Q: A binder has to pay for stripping water from its target, by fitting nonpolar surfaces together and finding partners for buried polar groups. How does a 71-residue minibinder manage that on a GFA family protein, at a site that mixes greasy side chains, polar ones and exposed backbone?

The target is: MRGSCHCGRIAYTLDETPTQAIECNCSICRRRGSILAFAKPEGFHLETSRDEIAVYTWNTGVIRHQFCRTCGCAPFAEGLGPNGPMVAINLRCAEDLDLSSVTVTAFDGAHQIPGPADQP

The starting binder is: SREELRELLERLKEAFDRGDYAAFQEIYSRIEERYPDAANEIMPAYFFYMQNGNPGVFERFLDRLIEEAAQ

Predicted starting complex, target first:
Amino acid sequence: MRGSCHCGRIAYTLDETPTQAIECNCSICRRRGSILAFAKPEGFHLETSRDEIAVYTWNTGVIRHQFCRTCGCAPFAEGLGPNGPMVAINLRCAEDLDLSSVTVTAFDGAHQIPGPADQP
Amino acid sequence: SREELRELLERLKEAFDRGDYAAFQEIYSRIEERYPDAANEIMPAYFFYMQNGNPGVFERFLDRLIEEAAQ
């Protein structure tokens, strides 16, 4: 599977095409409209220079949201899964994926905890 | 089996609660191999709850999974 930002300055490939994803309601995800699948780093191949990527962090600073400094699209984020580094892939940036073929599950990122982290 | 999944989830939570990251990772790998649907539920909860500083939410999420597997 292949994905990119709108202008193509950020492009990647995945070894496996996702069949499951989530839609998170936290403040950054709802603003971006992200539909997220998770890939291990060894199956995620950035095809373009990181020079075109801006990184946004907030809250703890651990999740590193990658977006195109030119067109503003956010194709992926980097963070940690239960077994180490993981990539959250925004499937709205996928080029050839039929999103109707992906099982999308709602994920509640906004309402699970009182506290500063709930300030998405 | 549901009983095996419940036992793995209980071990996962126990490792989480005591801060034994190596045990946590090993048990998660077993769940991922044998019960991929459960692993797929844990992944976004870990990615978002833990990394946004909400380990108590992740702990309660694991409690809910254990209760579901016991039914």

A: Each round compares an edited binder with the reference, the best design so far. Edited positions are always the binder's, and the residues they touch are the target's. All structures and outcomes here are computed, not measured.

Q: Round 1 makes P to F at position 44, Y to F at 49 and N to L at 52. P44 touches I22, F38 and F107; Y49 hydrogen-bonds to D108's backbone, and N52 to N59. Do these edits reduce binding?

A: Yes, predicted binding falls. All three new side chains reach target I113, but the side-chain hydrogen bonds to D108 and N59 disappear. The added nonpolar contact may not repay that loss.

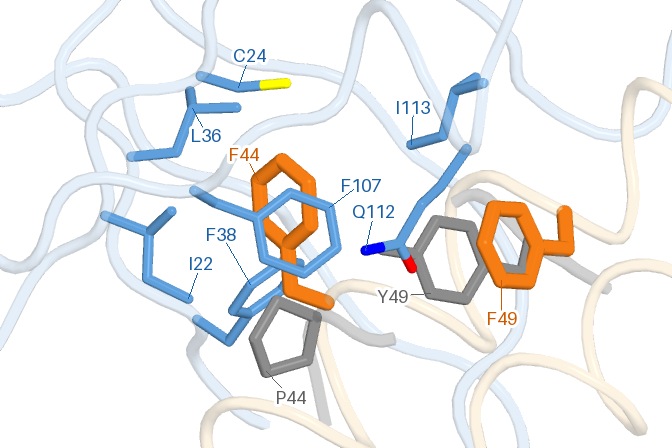
P to F at position 44 and Y to F at 49, with old side chains gray, new ones orange, and target residues including F38, F107 and I113 blue. Throughout, dashed lines are the polar contacts of just the one model drawn; some don't hold up in repeat predictions, and the text doesn't count them.

Q: Round 2 makes S to L at position 29, E to R at 32 and F to Y at 47. S29 hydrogen-bonds to N83, E32 pairs with K40, and F47 sits among F38, I63, M86 and A88. True or false: this costs binding.

A: True, and the predicted loss is large. L29 cannot keep the hydrogen bond, and R32 faces a like charge. Y47 bonds to A77's backbone but leaves I63 and M86, so its hydroxyl may suit this greasy pocket poorly.

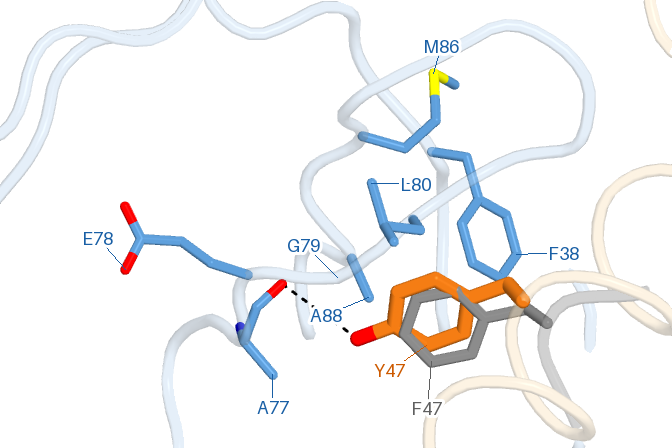
F to Y at position 47, beside target F38, A77 and M86.

Q: Round 3 makes E to R at position 32 alone, removing the salt bridge with K40. How is binding affected?

A: Hardly at all, in the prediction, so the starting design remains the reference. R32 still lies near K40, which suggests that the previous loss involves position 29, 47 or both.

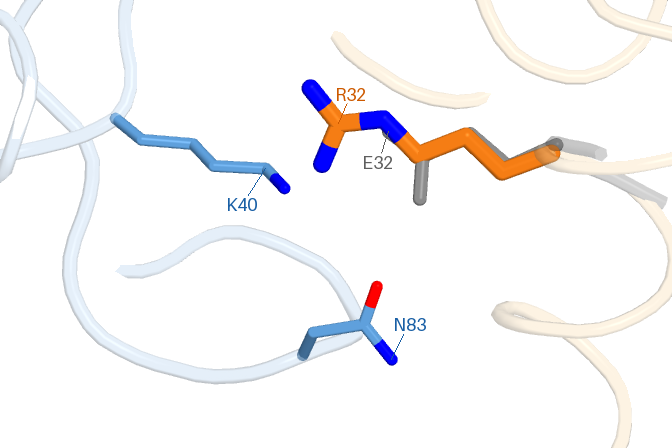
E to R at position 32, near target K40 and N83.

Q: Round 4 makes F to W at position 47, in the binder's third helix, where the ring meets F38, I63, M86 and A88. Does that reduce binding?

A: No, it increases predicted binding, and this becomes the reference. W47 keeps the old contacts and adds A77, while binder M50 gains contact with T60, V62 and L80. The larger ring probably fills the pocket on the target's strands more completely.

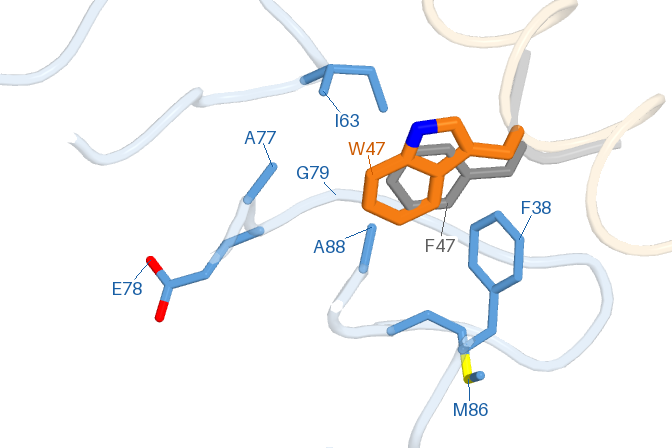
F to W at position 47, among target F38, I63, A77 and M86.

Q: Round 5 makes Y to T at position 21, S to N at 29 and W to L at 47. Y21 grazes the loop around P82, S29 bonds to N83, and W47 occupies the pocket. True or false: binding suffers.

A: True, modelled binding drops. N29 keeps the bond and T21 has no lasting contact, while L47 loses A77, E78, G79 and A88. An underfilled pocket is the likeliest cause, though it is not isolated.

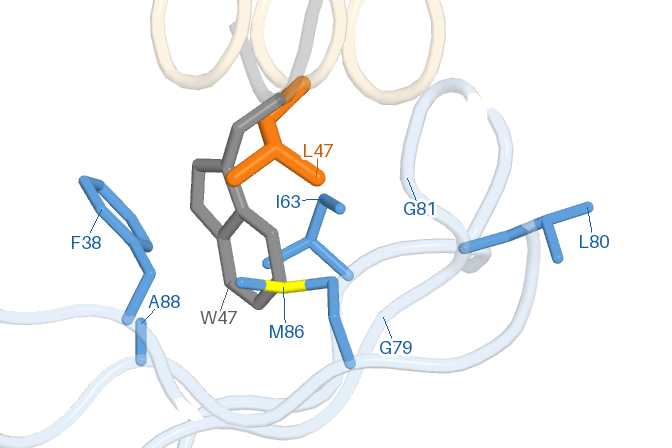
W to L at position 47, with target F38, I63 and M86.

Q: Round 6 makes E to R at position 3, D to S at 17, F to H at 48 and Q to E at 51. The first two lack stable contacts. F48 touches C24, F107 and I113; Q51 lies against W58 and bonds to its backbone. How does binding respond?

A: Positively, by prediction, and all four edits enter the reference. H48 adds C26, and E51 hydrogen-bonds to W58 and H65, whose ring NH groups can donate to a carboxylate. Positions 3 and 17 stay out of contact, so 48 and 51 are the likelier contributors.

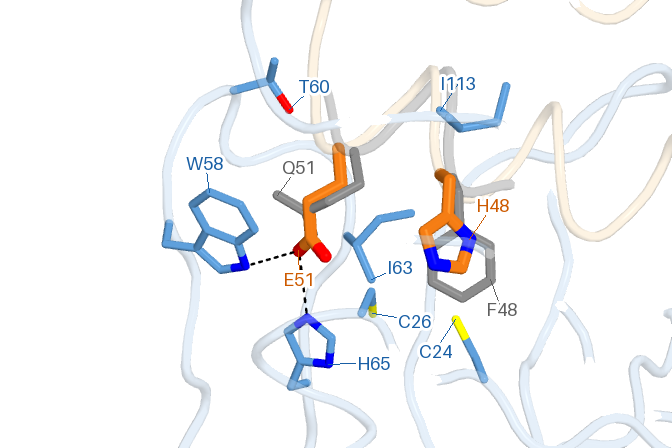
Q to E at position 51 and F to H at 48, with target C26, W58 and H65.

Q: Round 7 makes M to L at position 43, Y to T at 46, H to E at 48 and Y to V at 49. M43 touches F38, P82 and M86, Y46 covers L80 through P82, H48 meets C24, C26, F107 and I113, and Y49 brushes I113. Is binding reduced?

A: Yes, it is predicted to weaken. L43 loses P82, T46 retains only P82, and V49 now meets it too. Smaller side chains probably cover that loop less well, and E48, despite unchanged neighbors, may pay for burying a charge.

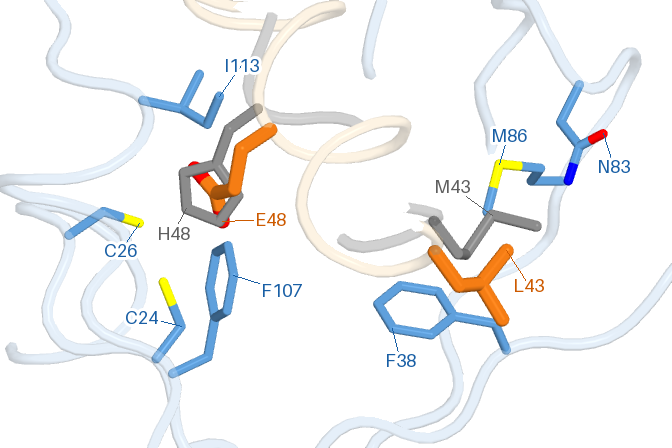
H to E at position 48 and M to L at 43, with target C24, F38, M86 and F107.

Q: Round 8 makes F to L at position 61, in the fourth helix, where F61 rests on Q112 and I113. True or false: some binding is lost.

A: False; predicted binding is retained, though the edit is not kept. L61 makes no persistent contact, so the phenylalanine apparently contributes little.

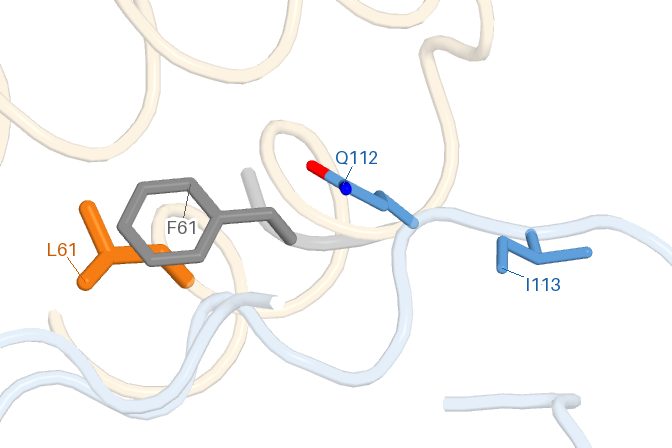
F to L at position 61, near target Q112 and I113.

Q: Round 9 makes A to L at position 45, where alanine touches I113. What happens to binding?

A: It declines in the model. L45 adds F107, but binder V57, F61 and R64 lose contacts along Q112 to P114. The extra bulk may push the fourth helix away from that stretch.

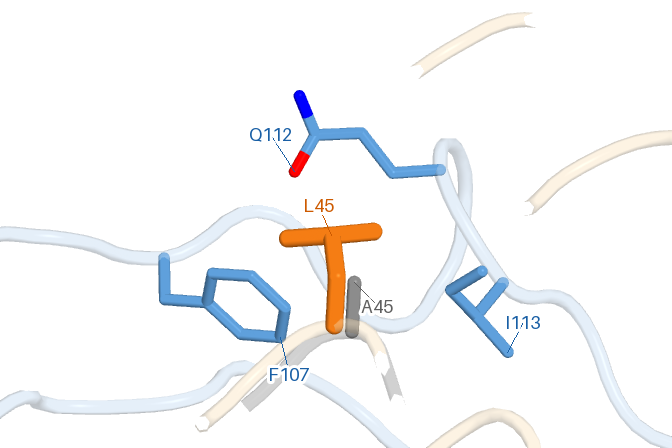
A to L at position 45, beside target F107, Q112 and I113.

Q: Round 10 makes E to D at position 51, whose glutamate bonds to W58 and H65. Does this reduce binding?

A: Yes, computed binding is weaker. D51 keeps W58 but loses H65. With the same charge and one less methylene, it probably cannot reach both partners.

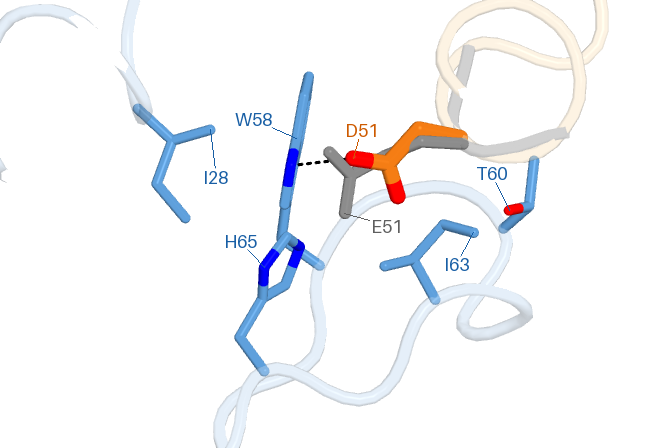
E to D at position 51, with target W58, I63 and H65.

Q: Round 11 makes Y to F at position 46, which lies across L80, G81 and P82. True or false: this costs binding.

A: False; binding is expected to hold, and the reference stays. F46 covers the same residues, suggesting that the ring does the work without the hydroxyl.

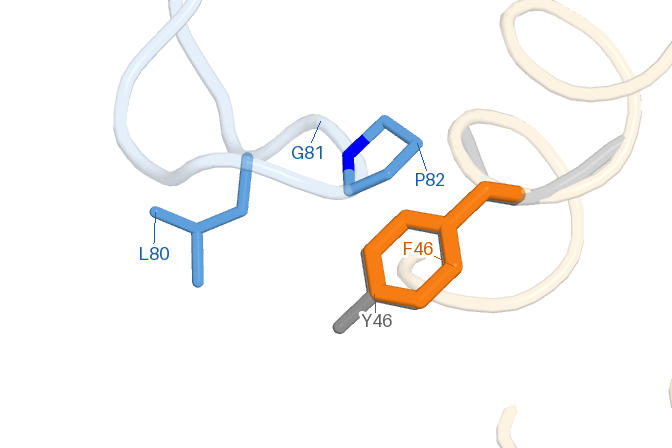
Y to F at position 46, against target L80, G81 and P82.

Q: Round 12 makes P to K at position 36, V to G at 57 and F to W at 61. P36 has no regular partner, V57 touches I113 and P114, and F61 touches Q112 and I113. How is binding affected?

A: It is predicted to improve, and all three edits join the reference. W61 adds F107 and a hydrogen bond to Q112, while binder N54 bonds to P114's backbone. G57 only skims the target and K36 stays clear. An indole offering both surface and an NH is a plausible explanation, but no edit is tested alone.

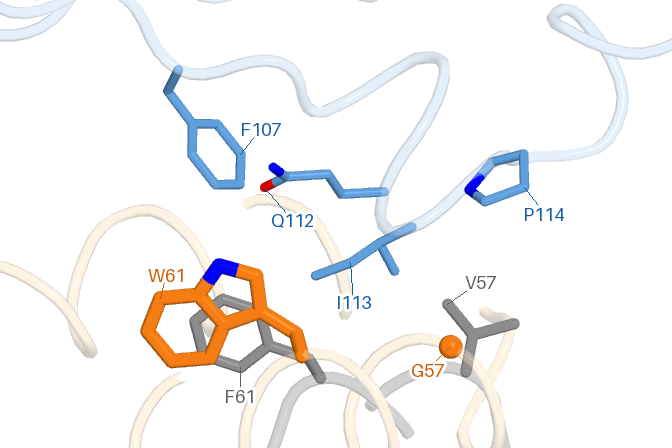
F to W at position 61 and V to G at 57, with target F107, Q112, I113 and P114.

Q: Round 13 makes Y to F at position 28, M to G at 50, N to S at 54 and R to E at 64. Y28 touches P82 and N83, M50 touches V62 and L80, N54 bonds to P114, and R64 leans on Q112. Does binding fall?

A: Yes, steeply, according to the prediction. F28 keeps its contacts, but G50 loses the packing, S54 loses the bond, and E64 scarcely reaches Q112. These losses probably add up, and glycine may also loosen the helix.

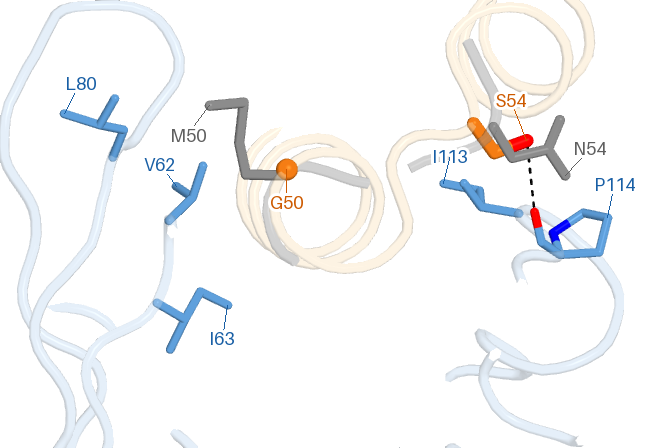
M to G at position 50 and N to S at 54, with target V62, L80 and P114.

Q: Round 14 makes F to L at position 24, Q to S at 25 and Y to F at 28, all second-helix residues touching P82 or N83. True or false: binding is lost.

A: False; modelled binding is about level, and the reference is unchanged. Each replacement keeps its partners, so this edge seems tolerant of smaller side chains.

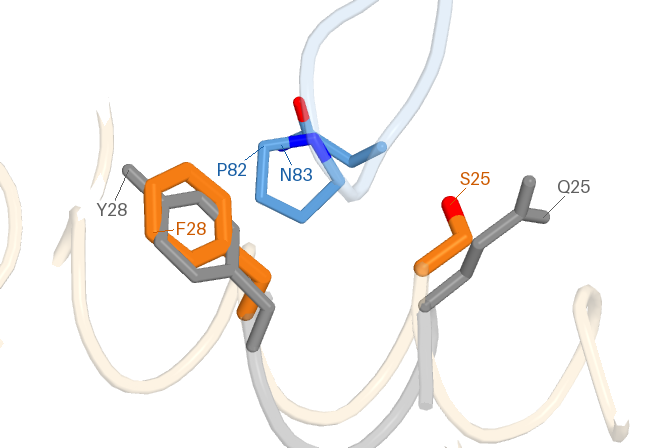
Y to F at position 28 and Q to S at 25, beside target P82 and N83.

Q: Round 15 makes H to M at position 48, E to S at 51, N to D at 52 and R to T at 64. H48 now bonds to the backbones of G109 and I113, and E51 to W58 and H65. N52 touches W58 and G115, and R64 touches Q112. How does binding fare?

A: Worse, as computed. M48 and S51 lose those hydrogen bonds, and T64 leaves Q112. New bonds to Q112 from D52 and M48's backbone apparently fail to compensate.

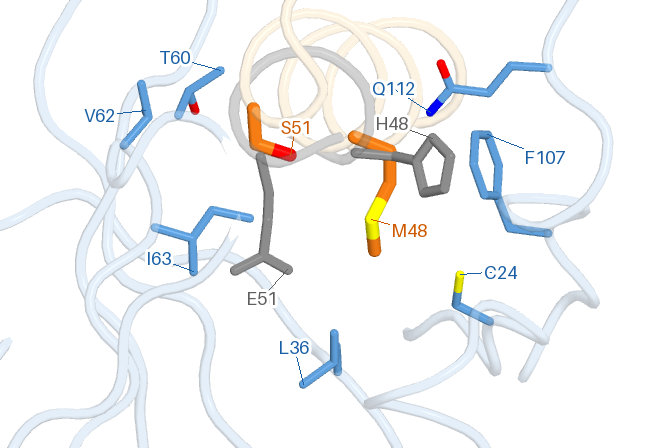
H to M at position 48 and E to S at 51, with target C24, I63, F107 and Q112.

Q: Round 16 makes Q to F at position 25, S to Y at 29 and G to N at 57. Q25 and S29 meet N83, while G57 grazes Q112 and I113. Do these edits reduce binding?

A: Yes, predicted binding drops sharply. F25 meets M86, Y29 meets K40, and N57 just brushes P114. Binder F24 and Y28 both leave P82, suggesting that the new rings displace the second helix.

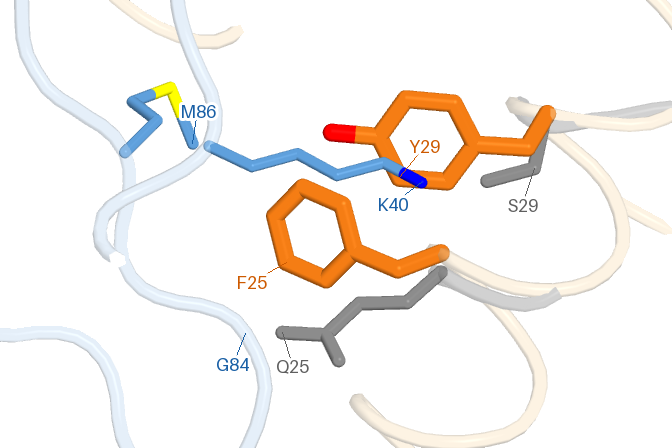
Q to F at position 25 and S to Y at 29, near target K40 and M86, with the old binder overlaid on the new pose.

Q: Round 17 makes P to A at position 44, where proline sits against I22 and F38. True or false: this costs binding.

A: True, the model loses binding. A44 trades F38 for F107, and binder W47 loses A77 and E78. Proline's compact ring may help seat the helix over the pocket.

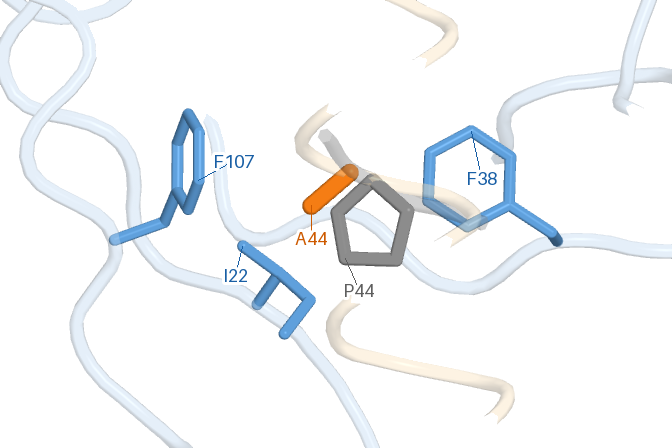
P to A at position 44, with target I22, F38 and F107.

Q: Round 18 makes E to Q at position 32, P to F at 44, W to M at 47 and E to L at 51. E32 meets K40 and N83, P44 touches I22 and F38, W47 fills the pocket, and E51 bonds to W58 and H65. How is binding affected?

A: Very negatively, in the prediction. Q32 keeps N83 and F44 keeps both neighbors, but M47 touches only F38 and G81, and L51 only I63. Weakening the pocket and the polar anchor together probably explains the size of the loss.

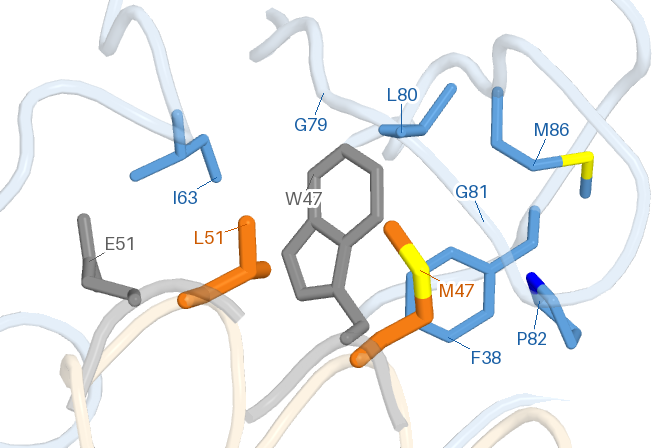
W to M at position 47 and E to L at 51, with target F38, I63 and G81.

Q: Which design comes out best?

A: The reference from round 12, predicted to bind far better than the start, with a confidently modelled interface. It carries R3, S17, K36, W47, H48, E51, G57 and W61.

Its sequence is: SRRELRELLERLKEAFSRGDYAAFQEIYSRIEERYKDAANEIMPAYWHYMENGNPGGFERWLDRLIEEAAQ

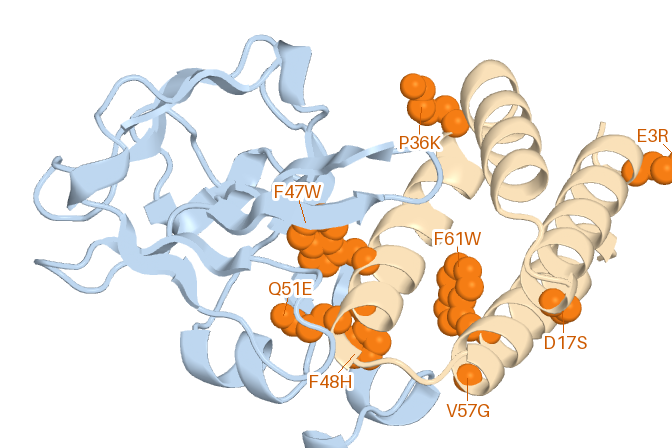
The whole complex, with the target pale blue, the binder pale orange, and side chains that differ from the start as orange spheres.

Q: What does this target want from a binder?

A: The predictions favor a third helix with two anchors: tryptophan at 47 for the pocket lined by target F38, I63, M86 and A88, and glutamate at 51, long enough to reach target W58 and H65. Nearby, they favor proline at 44, a small residue at 45 and an aromatic ring at 46. Binder H48, M50, N54 and W61 extend the packing and hydrogen bonding, though their support comes from combined edits.

The predictions tolerate charge reversal at 32 and modest trimming at 24, 25 and 28. They disfavor bulk at 45, paired large rings at 25 and 29, smaller side chains at 47, and edits that shorten or remove the carboxylate side chain at 51.